The target is an EVE domain protein from Trifolieae, possibly one domain of a longer chain.

Target sequence: MGKEVKRFLLKTEPSEWSWEDQEANGGISKWDGVKNKQAQKYLKSMSLNDLCFFYHSGPKSRRIVGVVSVVKEWYTDNDDDGAVDVKAVGEMRRVVDLKEMKHLKDFVLLKQPRLSVVPVPHVIWDTICDLGGGYHGDGNHESNPC

Starting minibinder sequence: NNSYVISLYKQIKKFLKKLKRAAKKGRKTRVKQLVRIIKRLIRKLLKRGQYRLVIFFVKKLIKILKKFASQ

Co-folded model of the target and the binder:
């Protein structure tokens, strides 16, 4: 029970799989198709209840829209490269655009823009939550940070 | 009523477009998830007695899945 909750960011093309699609699927989805070896390493490092920003990565949308939690740790099926399962926790109270995050020093999202699974240090997580007013289900009252 | 059926129609069209894209890209998990969503929405049309629309969308779904299986 005393384990730390790690924090990540997951990129998705909203025209392929959006936050709305996640919710339409009962809030739970298999997160697979991660081919980059470093991104796979991060995916494999996830533990139950770890938190991930749900990031829309598309031509007209580069923003954090919500938070999911890890509900099944890394596994493989017959035909895939491995996956975790994630469950929607809640939407950001305000979406956080990429341009609002560009000042965050040493944030892997900025340094490695092709990486689709990104670790998020606790300080950066809290800063992003402040920018977005937190997220529904974060255990805080209105406008409190994560 | 008519607005609910129209909403279902629009939602199914949107998800069929996403399904077609996922199928072309060989995204097996996305295809499976989108099929589940589309089937659920079609079932809602069936509960509303919209049998012509149900047949229409089932035929579209099968066509996409046959193409996907032949890739």
């Amino acid at each position: 029970m005393g384990k730390e909750v790690k924090r990540f960011l997951l990129k998705t093309e909203p025209s392929e799989w959006s936050w709305e699609d996640q919710e339409a699927n009962g809030g739970i989805s298999k997160w697979d198709g991660v081919k980059n070896k470093q991104a796979q390493k991060y995916l494999k490092s996830m533990s139950l209840n770890d938190l991930c920003f749900f990031y829309h990565s598309g031509p007209k949308s580069r923003r954090i829209v919500g938070v999911v939690s890890v509900v099944k740790e890394w596994y493989t099926d017959n035909d895939d490269d491995g996956a975790v399962d994630v469950k929607a926790v809640g939407e950001m109270r305000r979406v956080v655009d990429l341009k609002e995050m560009k000042h965050l020093k040493d944030f892997v999202l900025l340094k490695q823009p092709r990486l689709s699974v990104v670790p998020v240090p606790h300080v950066i997580w809290d800063t992003i939550c402040d920018l977005g007013g937190g997220y529904h289900g974060d255990g805080n009252h209105e406008s409190n940070p994560c | 009523n008519n607005s609910y059926v129209i909403s279902l129609y629009k939602q199914i069209k949107k998800f069929l477009k996403k399904l077609k894209r996922a199928a072309k890209k060989g995204r097996k998990t996305r295809v499976k998830q989108l099929v589940r969503i589309i089937k659920r929405l079609i079932r809602k049309l069936l509960k509303r007695g919209q049998y012509r629309l149900v047949i229409f969308f089932v035929k579209k779904l099968i066509k996409i899945l046959k193409k996907f299986a032949s890739q």

Every structure and binding outcome here is a computed prediction, and none comes from an experiment.

What does R36→F + I37→L, in the binder's second helix, do to the starting design?

Prediction: The pair impairs binding. One swap trades a positive charge for an aromatic ring, and the other reshapes a hydrophobic side chain. Neither the start nor the variant settles reliably on the target, so contacts cannot explain the drop. The start remains the incumbent, the best design so far.

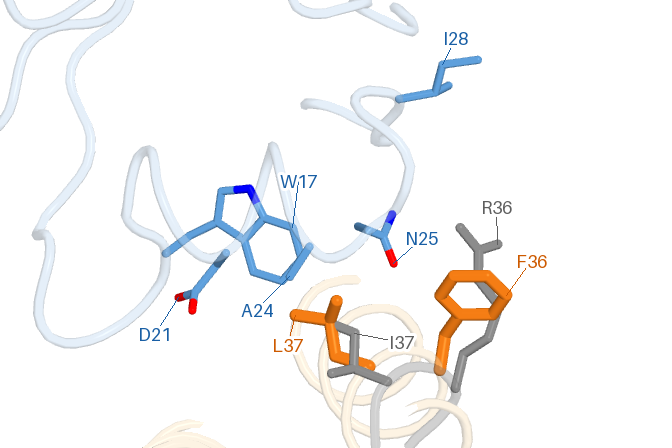
R36→F + I37→L near target W17, D21, A24 and N25, with old side chains gray, new ones orange and target residues blue. In every panel, a dashed line is a polar contact in that particular model; the discussion ignores those that don't recur across predictions.

How does the binder fare with K25→N in the first helix and K28→E + R30→K in the second?

Prediction: It ranks lower than the incumbent. The swaps reduce the positive charge around the turn between the helices, but with the docking still uncertain, that cannot be named as the cause.

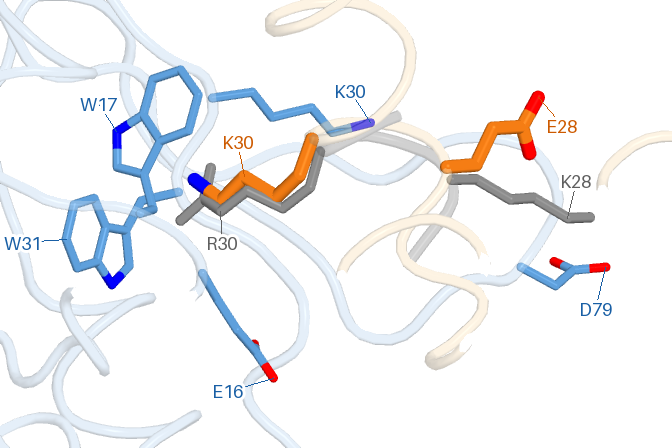
K28→E + R30→K with target E16, W17, K30 and W31.

What about R27→K in the connecting loop, along with R36→I + I37→L in the second helix?

Prediction: Binding is expected to be impaired. The loop keeps its charge while the helix grows more hydrophobic, and no dependable interface appears. I37→L has now featured in both losing variants that alter position 36, though never alone.

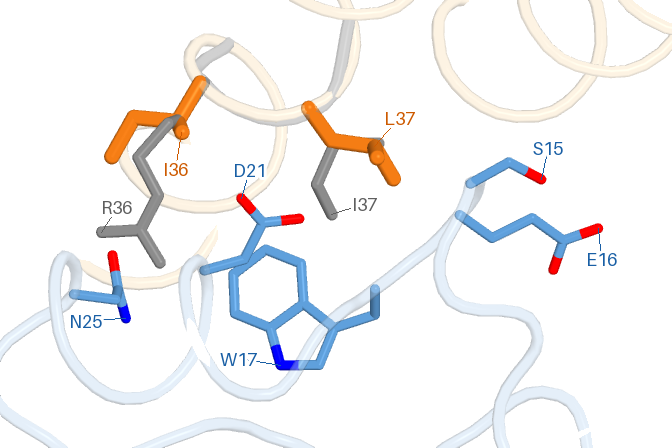
R36→I + I37→L with target E16, W17, D21 and N25, the old binder laid onto the new pose.

Does T29→D + R30→S, early in the second helix, change the picture?

Prediction: This variant ranks lower. Adding an acid and replacing a long arginine with a small serine both make the spot less positive, but the placement is too uncertain to show which matters.

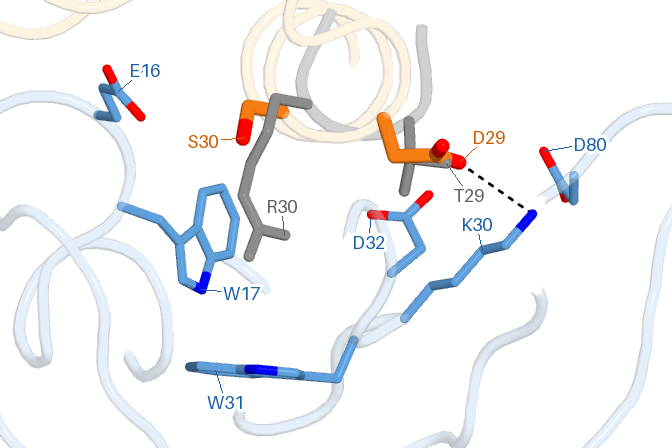
T29→D + R30→S with target W17, K30, W31 and D32.

What follows from R30→K + R40→Q, both in the second helix?

Prediction: The ranking is about unchanged, and the incumbent stays. Lysine preserves the charge at position 30, and glutamine keeps position 40 polar. A tie between designs that both lack a clear binding mode says little about either position.

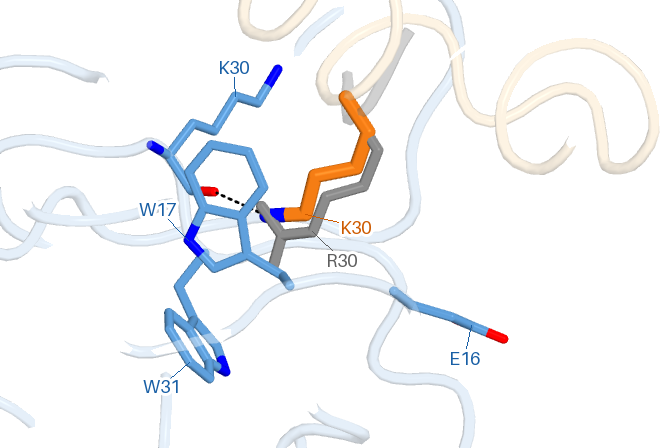
R30→K with target E16, W17, K30 and W31.

And if each helix gives up an arginine, through R21→H + R40→N?

Prediction: The swaps impair binding. Both replacements are shorter and largely uncharged, and the model offers no trustworthy contacts to connect that with the loss.

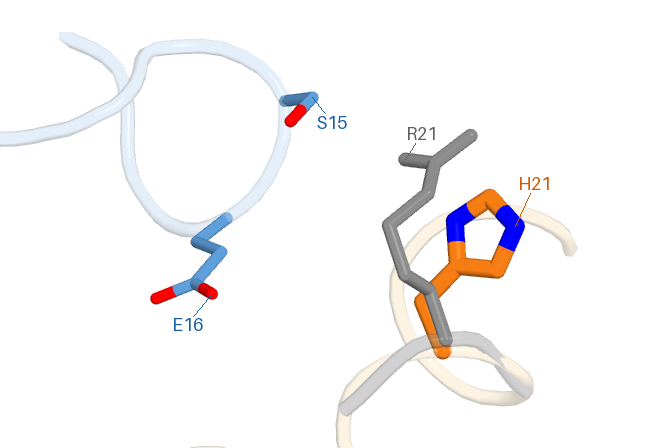
R21→H with target S15 and E16.

Where does Q33→A + R36→Y, on neighboring turns of the second helix, leave the design?

Prediction: It ranks below the incumbent. Alanine removes an amide that can form hydrogen bonds, and tyrosine puts a ring in place of a charge. How the binder sits remains unresolved.

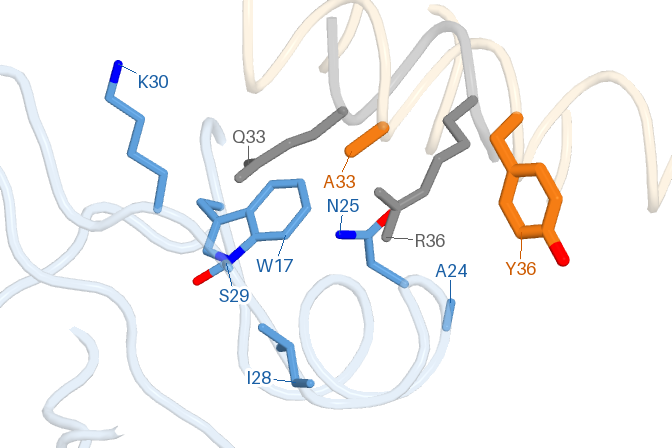
Q33→A + R36→Y with target W17, A24, N25 and S29.

How does the first helix respond to F15→L + K18→E?

Prediction: Impaired binding is the computed result. Position 15 stays hydrophobic while position 18 reverses its charge, but there is no credible complex in which to trace either effect.

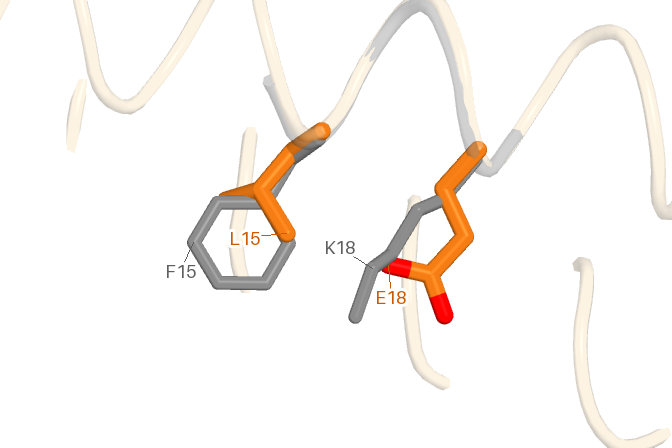
F15→L + K18→E, the old binder laid onto the new pose, with no target residue close enough to draw.

What comes of K18→V in the first helix with R27→F in the loop?

Prediction: The design ranks lower. Hydrophobic side chains replace positive ones without giving the binder a definite seat on the target, so the reason stays open.

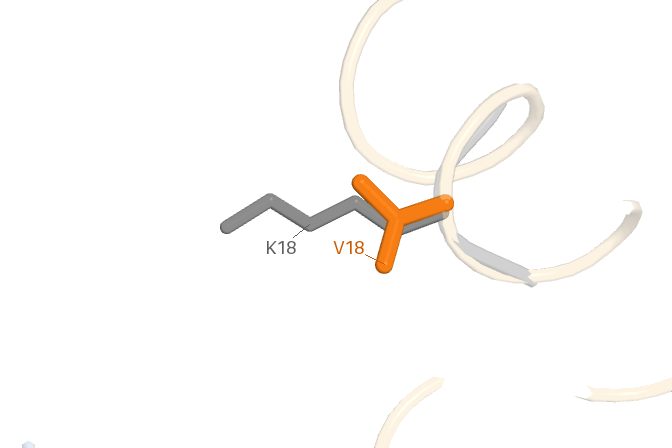
K18→V, the old binder laid onto the new pose, with no target residue near enough to show.

What is the effect of F15→E in the first helix and Q33→N in the second?

Prediction: Together they impair binding. An aromatic ring becomes an acid, and the amide at position 33 loses a carbon's worth of reach. Again, the docking is too doubtful to interpret.

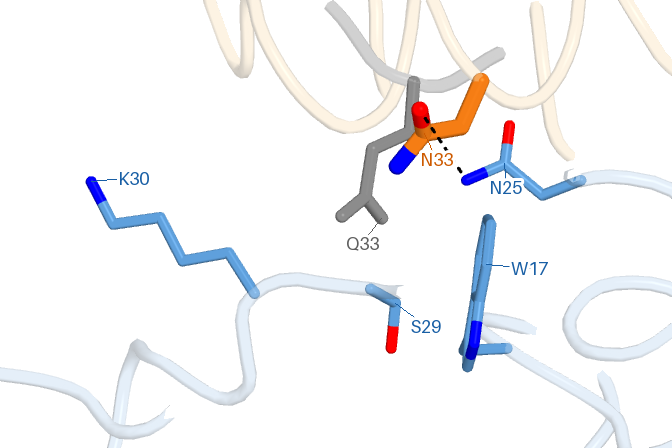
Q33→N with target W17, N25, S29 and K30.

How does I37→Y + R40→Q, in the second helix, compare?

Prediction: It ranks lower. R40→Q was part of the earlier tie, which casts some suspicion on the bulky tyrosine, but its partner swap differed and no reliable structure backs the idea.

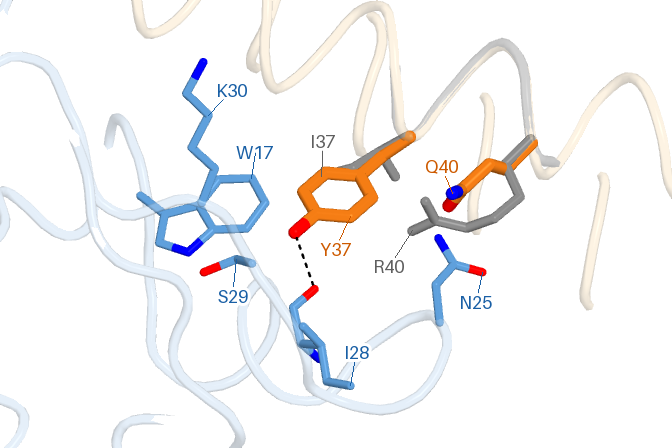
I37→Y + R40→Q with target W17, N25 and S29, the old binder laid onto the new pose.

What happens with Q11→R + A22→L, toward opposite ends of the first helix?

Prediction: Binding improves greatly, and this design becomes the incumbent. The binder now takes up a well-defined position. Its L22 rests against target E16, while its R11 only grazes target A24.

Leucine reaches farther than alanine and can cover the nonpolar stem of a glutamate while leaving the acid free. That suits this spot, where the binder's R27 forms a salt bridge with the same E16. The contacts suggest that L22 contributes more than R11, though the swaps arrive together.

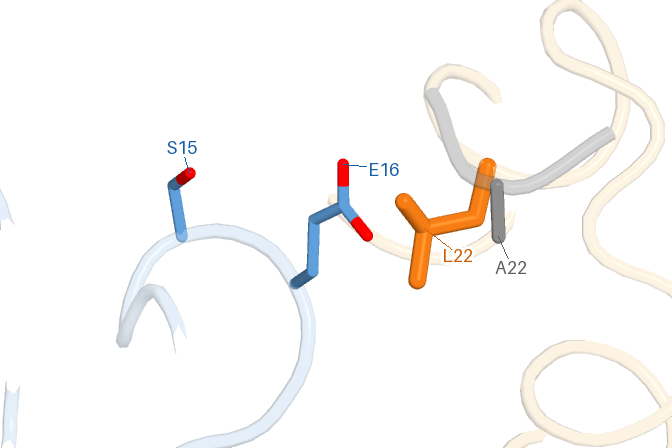
A22→L with target S15 and E16.

What does L22→A in the first helix do when combined with Q33→K in the second?

Prediction: The variant ranks far lower, and the incumbent stands. The defined binding mode disappears, even with R11 still present. Alanine gives up leucine's packing on target E16. Lysine replaces a glutamine that lay against target W17, N25 and S29 and hydrogen-bonded to the backbone of target K30.

A neutral amide can both donate and accept hydrogen bonds, whereas lysine only donates and brings a charge into a close-packed spot. Either swap could account for the collapse.

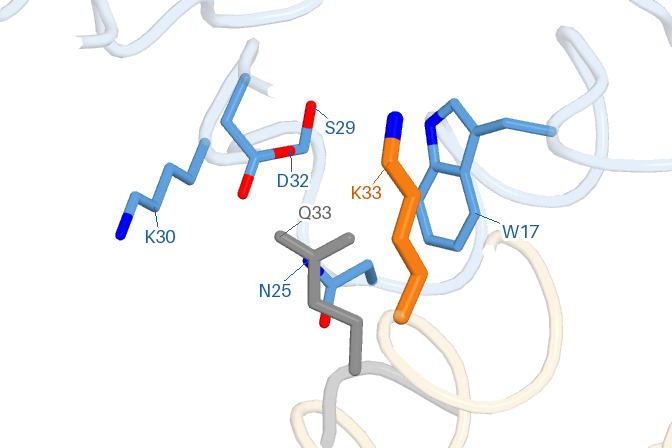
Q33→K with target W17, N25, S29 and K30.

Where does R27→K in the loop, with K32→E in the second helix, land?

Prediction: It improves binding and is carried forward as the incumbent. The binder's K27 keeps the salt bridge that arginine made with target E16, so either base can serve there. Binder position 32 has no lasting contact with the target before or after.

These contacts do not explain the gain. Glutamate may ease repulsion within a very positive helix, but that is an inference, and neither swap is tested alone.

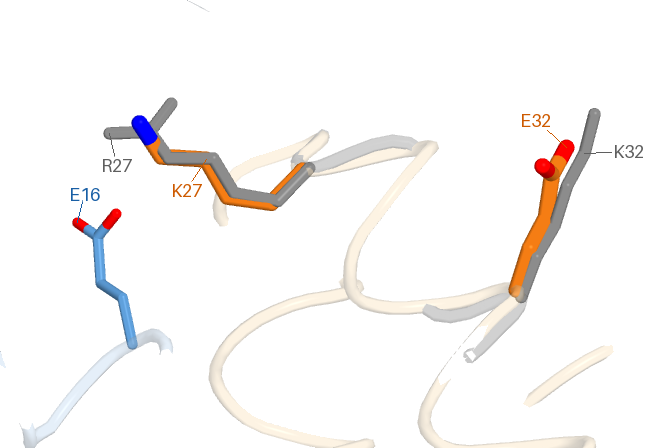
R27→K + K32→E, with target E16 drawn.

How do K18→R in the first helix and R40→Q in the second play out?

Prediction: They impair binding, so the incumbent is kept. The binder's K18 packed against target S15 and D21, formed a salt bridge with D21 and hydrogen-bonded to the backbone of target P14. Arginine retains only the salt bridge. At binder position 40, glutamine merely brushes target A24, whose backbone had accepted a hydrogen bond from arginine.

Losses spread along the first helix: binder K14 no longer pairs with target E20, binder F15 leaves target A24, and binder R21 stops packing on target S15. Perhaps arginine's broad tip fits poorly where lysine's compact one did, or glutamine is too short to hold the second helix in place.

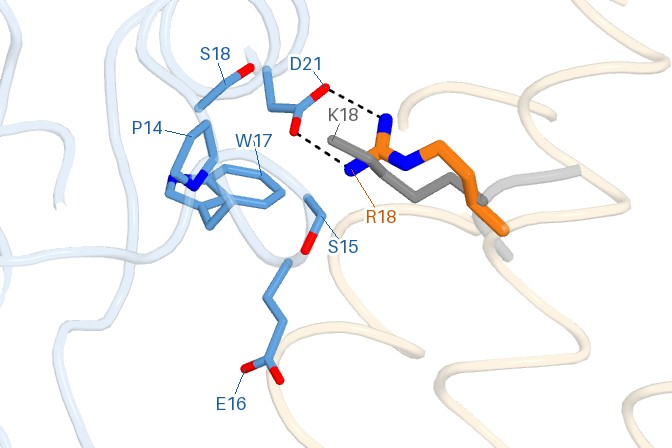
K18→R with target P14, S15, W17 and D21.

What results from F15→S in the first helix and L34→H + R48→E in the second?

Prediction: The design ranks higher and takes over as the incumbent. The binder's L34 only packed on target W17. Histidine keeps that contact, also lies against target D21, and hydrogen-bonds to the backbone of target E16. A ring bearing polar nitrogens plausibly suits a site where a tryptophan sits among acids.

Serine gives up the packing of binder F15 on target A24, and binder position 48 stays out of steady contact. Elsewhere, binder I37 gains packing on target D21, while binder R21 loses its packing on target S15. H34 offers the most direct explanation, but the swaps share the credit.

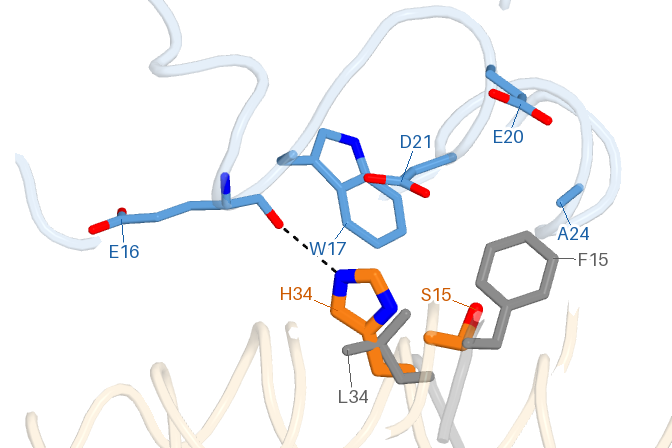
F15→S + L34→H with target E16, W17, D21 and A24.

What does K14→Y in the first helix, with R30→V in the second, bring?

Prediction: Binding is impaired, and the incumbent holds. The binder's K14 formed a salt bridge with target E20, whereas uncharged tyrosine finds no stable partner. The binder's R30 lay against target W17 and hydrogen-bonded to the backbone of target K30. Valine, short and unable to make that bond, only skims target E16 and W17.

Binder K27 picks up packing on target E16, evidently too little to compensate. Both positions seem to benefit from a long, positive side chain, although their effects are not separated.

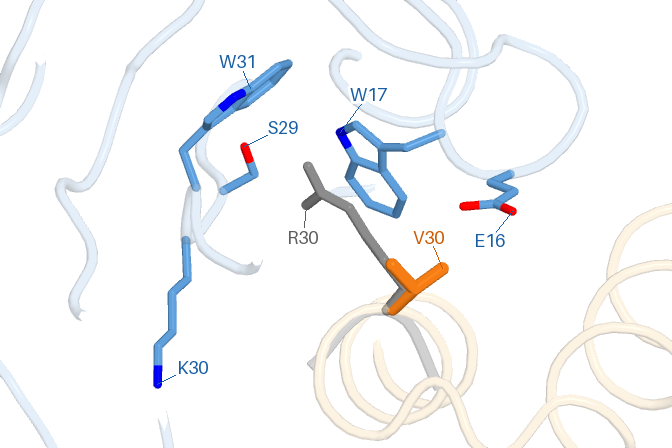
R30→V with target E16, W17, S29 and K30.

The best design overall carries Q11→R + F15→S + A22→L + R27→K + K32→E + L34→H + R48→E. It ranks far higher than the start, and its interface is predicted with confidence.

Final sequence: NNSYVISLYKRIKKSLKKLKRLAKKGKKTRVEQHVRIIKRLIRKLLKEGQYRLVIFFVKKLIKILKKFASQ

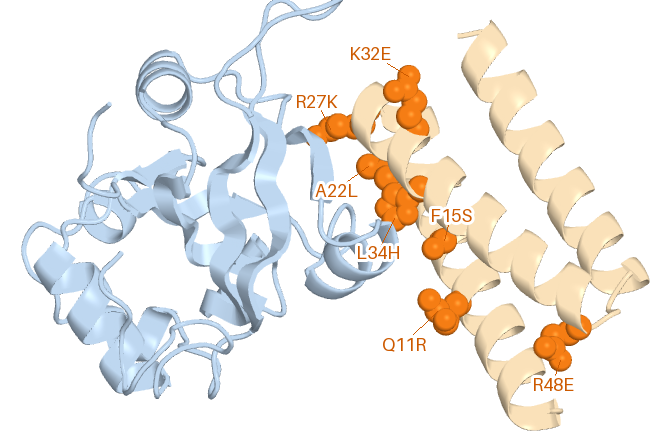
The whole final complex, with the target pale blue, the binder pale orange and side chains that differ from the start as orange spheres.

Against this target, the predictions favor positive side chains facing its acids: binder K14 at target E20, binder K18 at target D21, and binder K25 and K27 at target E16, with the binder's hydrophobic L22 packed against that same glutamate. They also favor covering target W17 with the binder's R30, Q33, H34 and I37, a mix of polar groups and nonpolar surface in which I37 extends to target D21, A24 and N25.

Hydrogen bonds to the target's backbone complete the modelled fit: binder K18 to P14, R21 to S15, H34 to E16, R40 to A24, and R30 and Q33 to K30. The binder's small, polar T29 also bonds with target D32.

Since swaps always came in groups, the cautions are tentative. The predictions disfavor shrinking binder L22, putting lysine at 33 or arginine at 18, shortening R40, and trading K14 or R30 for aromatic or hydrophobic residues. Acids are accommodated at binder positions 32 and 48, which make no steady contact with the target.